The target is a core-binding (CB) domain-containing protein from Lachnospiraceae.

Target sequence: MDDLLITDSSVKKLTVNTLFERYMATKNIKERTKKNYIRMWDYRIRNTLGNIRVVDFKTSHVRTFFSALSDEGLAHSTIKGLYGLLNPSFELAVEDGIIRKNPVTGTLGDYGAPAKEKEALILEQ

Starting nanobody, numbered sequentially along the chain: QVQLQESGGGLVQAGGSLRLSCAASGSTSPIRFAGWYRQAPGKQREFVAISIKDMTFAAGSVKGRFTISRDNAKNTVYLQMNSLEPEDTAVYYCNVTLRGDEYWGQGTQVTVSA

All structures and binding changes here are computed predictions, and none is confirmed by measurement.

## Round 1

Does I52L give the binder better predicted affinity than the starting design, the initial baseline? No, far poorer affinity. The binder's I52, in CDR2, nestles against target T48, T64 and F65, whereas the leucine variant cannot be placed reliably. Since both residues are hydrophobic and equal in size, side-chain shape probably matters here.

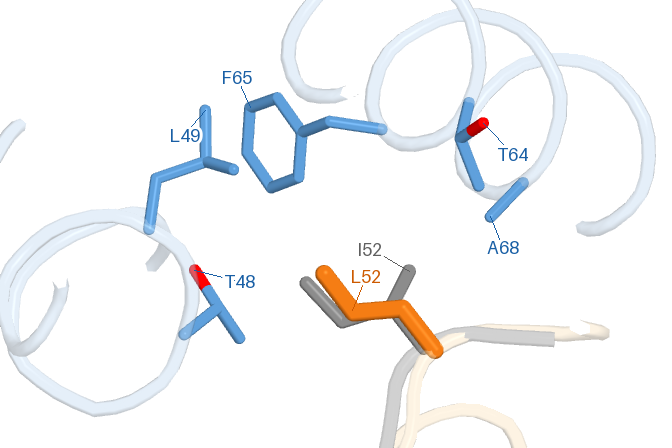
I52L with target T48, L49, T64, F65 and A68, showing the old side chain in gray, the new in orange and target residues in blue. Each close-up shows one of several predicted models, with close polar atoms joined by dashes; the description keeps to bonds found in a majority of the models.

## Round 2

Is the binder improved by T97D? It appears not; predicted binding worsens sharply. T97 in CDR3 only grazes target E72, and with aspartate no dependable complex emerges. Repulsion between neighboring negative charges is a plausible cause.

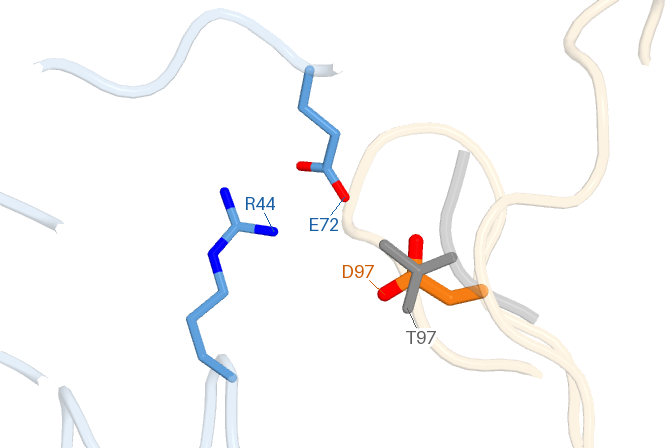
T97D beside target R44 and E72.

## Round 3

What does D54P do to binding? It is predicted to weaken binding greatly. D54 in CDR2 has no lasting target contact, and proline merely brushes target T64. Its neighbors suffer, however: binder I52 loses target F65, while binder K53 loses its hydrogen bond to S67 and its packing against A68. Proline restricts the backbone and may distort the loop that positions them.

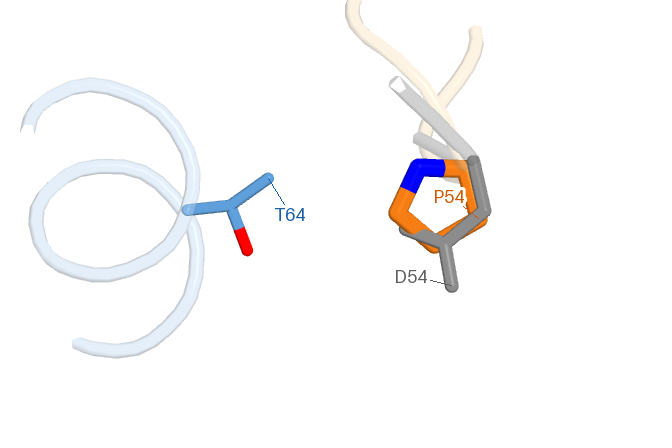
D54P beside target T64.

## Round 4

Is the nanobody a worse binder than the baseline after G100D? Yes, it is predicted to bind much worse. G100 in CDR3 lightly touches target Y43, R44 and E72, and the aspartate variant finds no convincing placement. The loop may need glycine's small size or backbone freedom.

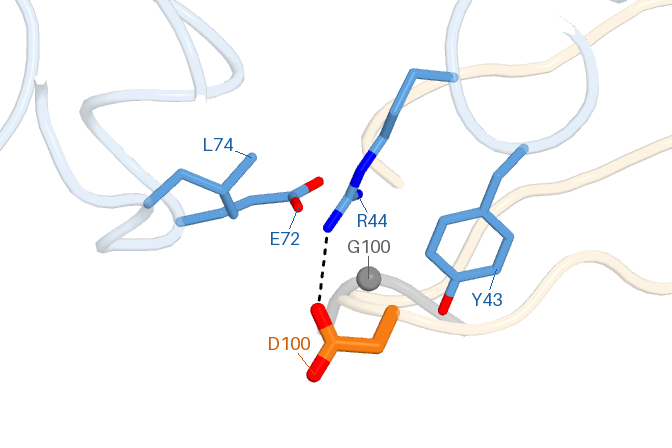
G100D with target Y43, R44, E72 and L74.

## Round 5

Does G100M give better predicted affinity than the baseline has? No, far poorer affinity. Glycine's faint contacts give way to a hydrogen bond from the methionine backbone to target Y43, which does not explain the loss. With both a charged and a hydrophobic replacement faring badly, glycine itself seems important to CDR3.

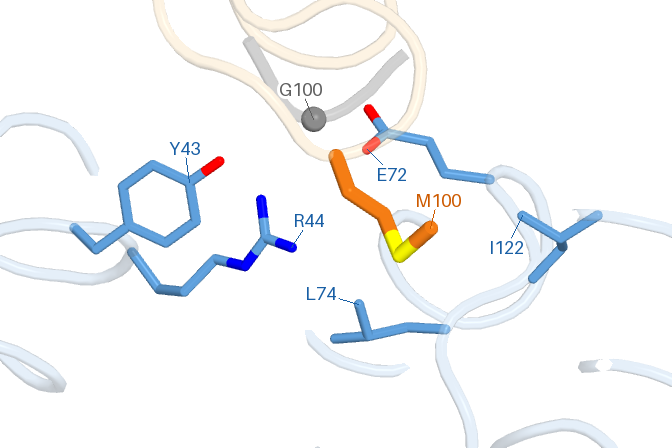
G100M with target Y43, R44, E72, L74 and I122.

## Round 6

Is the binder improved by F33Y together with E102L? It appears not; predicted binding worsens. F33 in CDR1 lies against target T48, F65, A68, L69 and E72. Tyrosine keeps most of that packing and hydrogen-bonds to E72 and the L69 backbone. In CDR3, E102L trades a hydrogen bond to target N47 for packing, and elsewhere binder I50 loses target T48. This round cannot separate the effects of the substitutions.

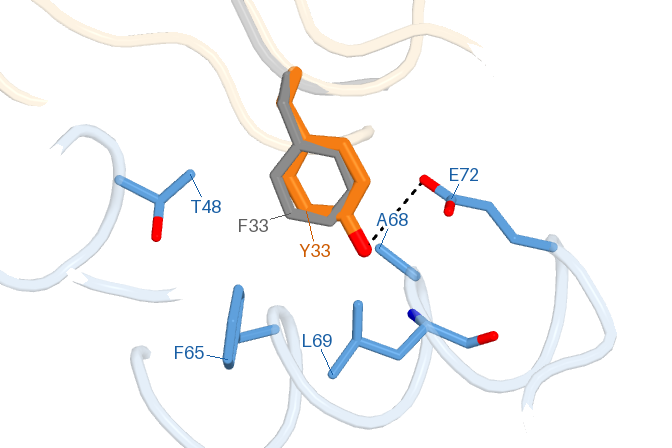
F33Y with target T48, F65, A68, L69 and E72.

## Round 7

What does I52M do to binding? It weakens predicted binding. In CDR2, methionine keeps target F65 and reaches L49 but gives up T48 and T64, while binder M55 picks up target S60. The longer, flexible chain apparently fits less well than branched isoleucine.

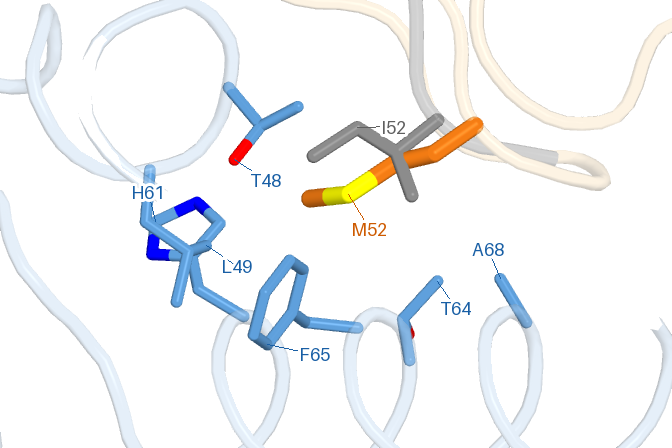
I52M with target T48, L49, H61, T64, F65 and A68.

## Round 8

Is the nanobody a worse binder after R32P and F33V? Yes, it is expected to bind worse. In CDR1, proline retains arginine's contact with target E72 but not D71, and valine keeps only T48 from the broad patch under phenylalanine. New hydrogen bonds, from the binder's R99 backbone to target E72 and from binder D101 to target Y43, seem not to compensate.

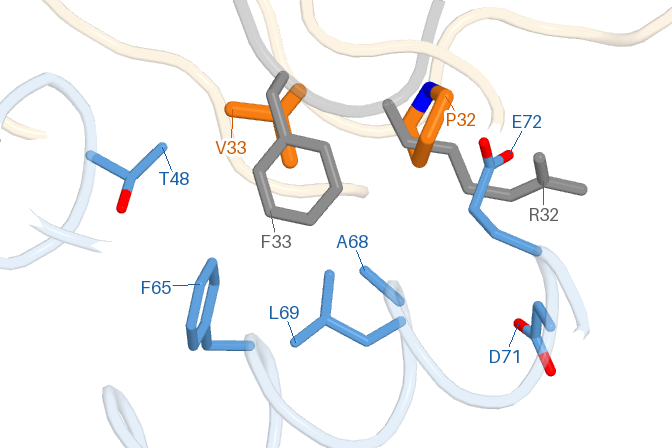
F33V and R32P with target T48, F65, A68, L69, D71 and E72.

## Round 9

Does F33Y alone give better predicted affinity than the baseline has? No, poorer affinity. Tyrosine gains a hydrogen bond to target E72 but loses L69. Binder R32 also parts from target D71, and binder I52 from target T64. A polar hydroxyl probably disturbs the ring's fit in this largely hydrophobic patch.

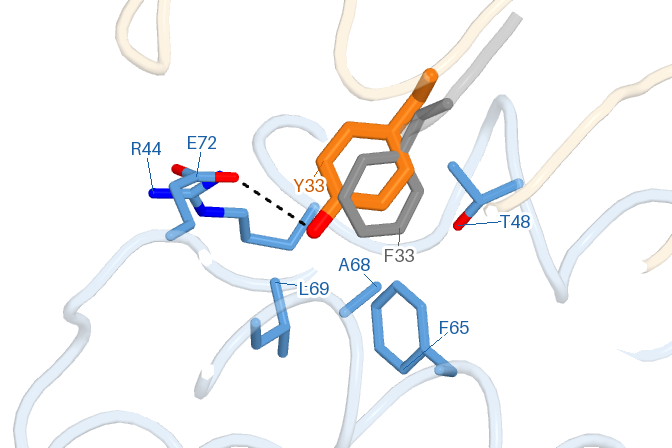
F33Y with target R44, T48, F65, A68, L69 and E72.

## Round 10

Is the binder improved by K53G with D54E? It appears not; computed binding worsens. K53 in CDR2 rests on target T64 and A68, hydrogen-bonds to S67 and forms a salt bridge with D71. The new glycine and glutamate only skim T64, although binder I52 gains target L49. Lost contacts or a looser loop could be responsible, but neither substitution is tested alone.

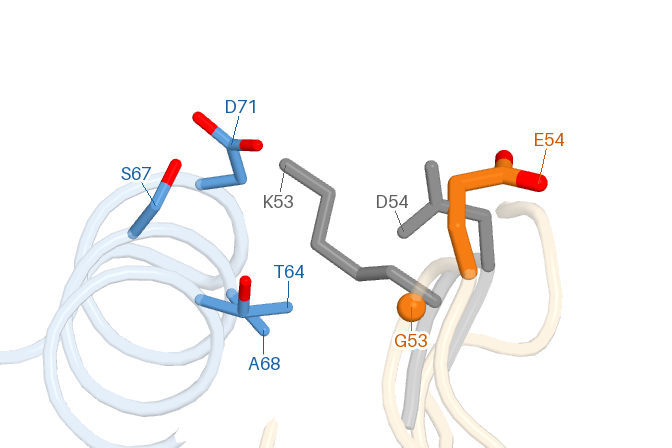
K53G and D54E with target T64, S67, A68 and D71.

## Round 11

What does I52V do to binding? It is predicted to weaken binding. Isoleucine's packing against target T48, T64 and F65 dwindles to glancing contact with T64, F65 and A68. Valine shares its branching but is a carbon shorter, probably too short to fill the space.

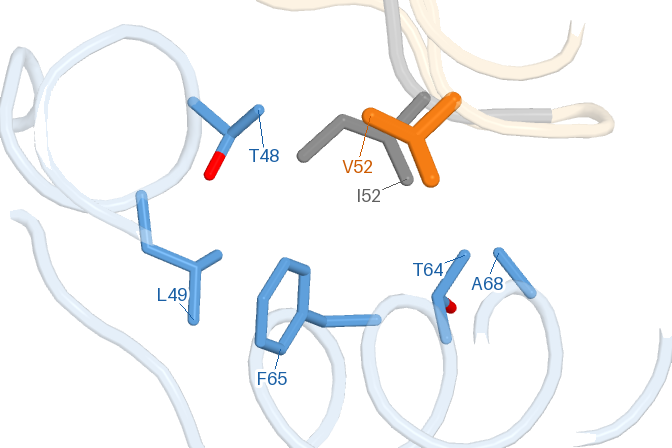
I52V with target T48, L49, T64, F65 and A68.

## Round 12

Is the nanobody a worse binder after K53N and F57H? No, it is predicted to bind better, and both CDR2 substitutions enter the baseline. Asparagine keeps only target A68, giving up lysine's T64 packing, S67 hydrogen bond and D71 salt bridge. Histidine lies against target I52 and D56, as phenylalanine does. These contacts do not explain the gain, and neither substitution can take sole credit.

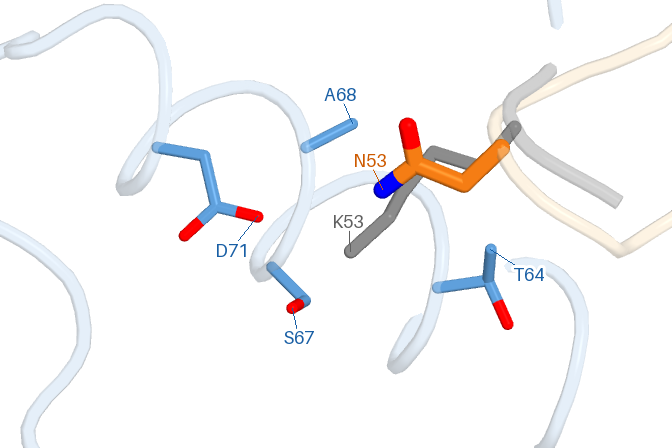
K53N with target T64, S67, A68 and D71.

## Round 13

Do M55L and T97L give better predicted affinity than the new baseline has? No, about equal affinity, so neither is kept. L55 in CDR2 preserves methionine's packing against target H61 and T64 and adds S60. L97 in CDR3 grazes target Y43, N47 and T48 as well as E72. Together, the leucines seem tolerated without adding much.

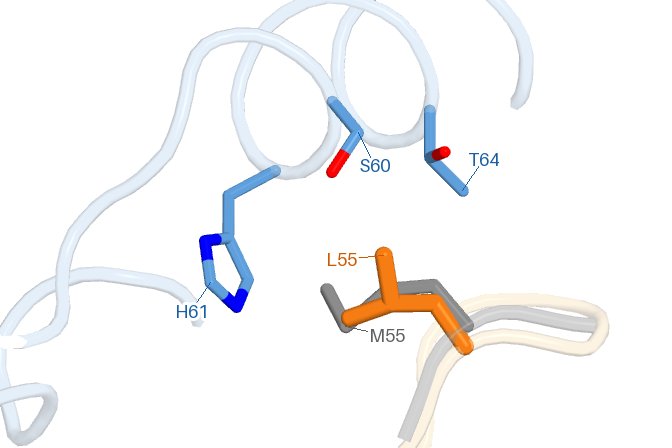
M55L with target S60, H61 and T64.

## Round 14

Is the binder improved by R32N? It appears not; predicted binding worsens greatly. In this baseline, R32 of CDR1 leans on target A68 and D71 and forms a salt bridge with D71. With asparagine, the binding arrangement becomes uncertain. Arginine's reach and positive charge probably suit this acidic edge of the site.

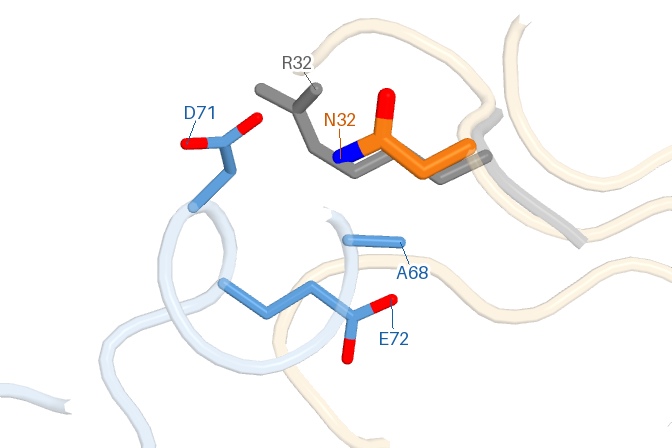
R32N with target A68, D71 and E72.

## Round 15

What does F33G do to binding? It severely weakens predicted binding. Glycine removes the CDR1 ring that covers target T48, F65, A68, L69 and E72, leaving no reliably modelled complex. That ring is likely a central hydrophobic anchor.

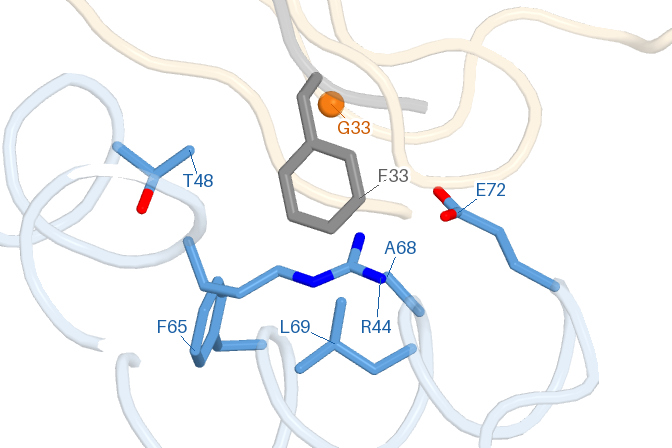
F33G with target R44, T48, F65, A68, L69 and E72.

## Round 16

Is the nanobody a worse binder after E102Q? No, it is predicted to bind better, and E102Q joins the baseline. In CDR3, glutamine preserves the hydrogen bond and packing with target N47 and adds a hydrogen bond to the target's D42 backbone. The binder's R99 backbone also gains one to target Y43. Unlike charged glutamate, an amide can donate a hydrogen bond to a backbone carbonyl, which may explain the gain.

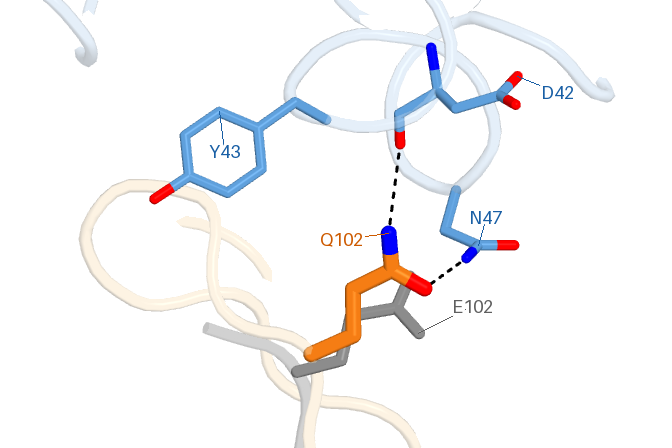
E102Q with target D42, Y43 and N47.

## Round 17

Does R99H give better predicted affinity than the baseline has? No, about equal affinity, so R99 stays. Either residue bonds to target Y43 and E72 through the CDR3 backbone, while histidine replaces arginine's hydrogen bond to the E72 backbone with packing. The binder's main chain seems to do most of the work here.

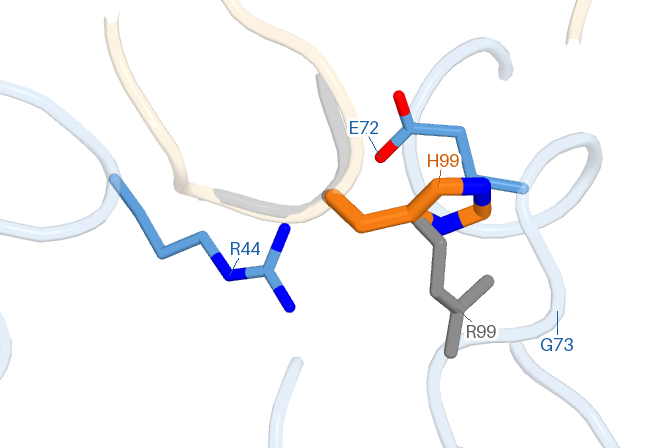
R99H with target R44, E72 and G73.

## Round 18

Is the binder improved by I52T with D101Y? It appears not; predicted binding worsens sharply. Binder I52 sits against target L49, T64 and F65, whereas threonine scarcely reaches T64. Position 101 in CDR3 only brushes target Y43 either way. Binder F33 loses target E72, binder N53 loses A68, and binder I50 shifts from target T48 to target I52, although binder R32 and G100 gain contacts with E72. Lost hydrophobic packing at 52 would fit earlier rounds, but D101Y may contribute.

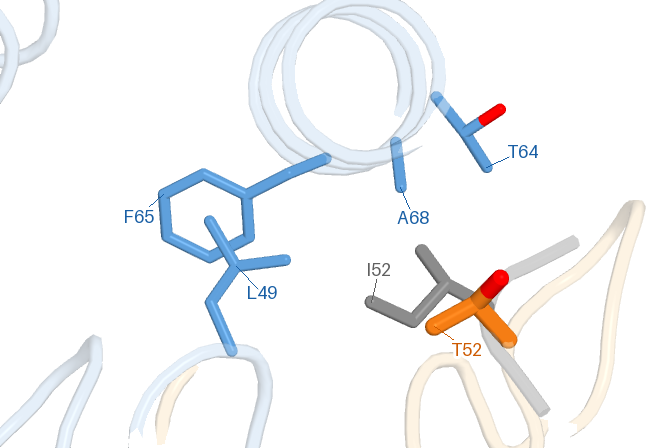
I52T with target L49, T64, F65 and A68.

## Round 19

What does H57Y do to binding? It strengthens predicted binding and is carried forward. In CDR2, tyrosine retains the packing against target I52 and D56 and adds hydrogen bonds to D56 and the target's R53 backbone. Binder framework residue Y37 now bonds to the side chain of target N47 instead of its backbone. The longer, hydroxyl-tipped side chain probably reaches polar partners that histidine misses.

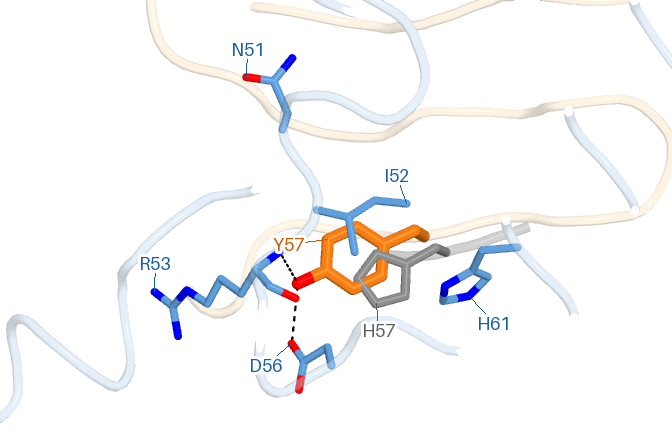
H57Y with target N51, I52, R53, D56 and H61.

## What this target wants

The best design carries K53N, F57Y (by way of histidine) and E102Q. It is predicted to bind far better than the start, with a confidently modelled interface.

Final sequence: QVQLQESGGGLVQAGGSLRLSCAASGSTSPIRFAGWYRQAPGKQREFVAISINDMTYAAGSVKGRFTISRDNAKNTVYLQMNSLEPEDTAVYYCNVTLRGDQYWGQGTQVTVSA

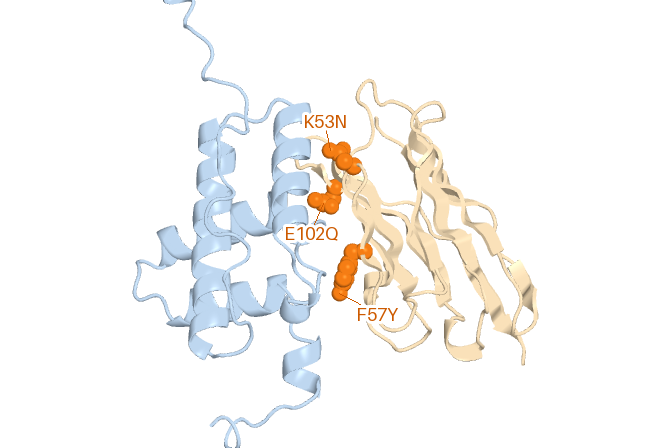
The final complex, with the target pale blue, the binder pale orange and side chains that differ from the start as orange spheres.

The predictions favor a closely fitted hydrophobic center, with binder F33 and I52 covering the patch around target T48 and F65, supported by binder I50 and M55. Around it, they favor a long, positive side chain at binder position 32 near target D71, tyrosine at 57 to pack and hydrogen-bond beside target D56, and a neutral amide at 102 for target D42 and N47. Framework Y37 and F47 meet target N51, though neither is varied. Asparagine can serve at binder position 53, so a salt bridge there appears dispensable.

The predictions disfavor reshaping binder I52, removing or hydroxylating the F33 ring, shortening R32, replacing G100, and placing proline at 54 or aspartate at 97. Added hydrogen bonds seem to help at the rim when existing packing survives, but not when they disturb the hydrophobic center.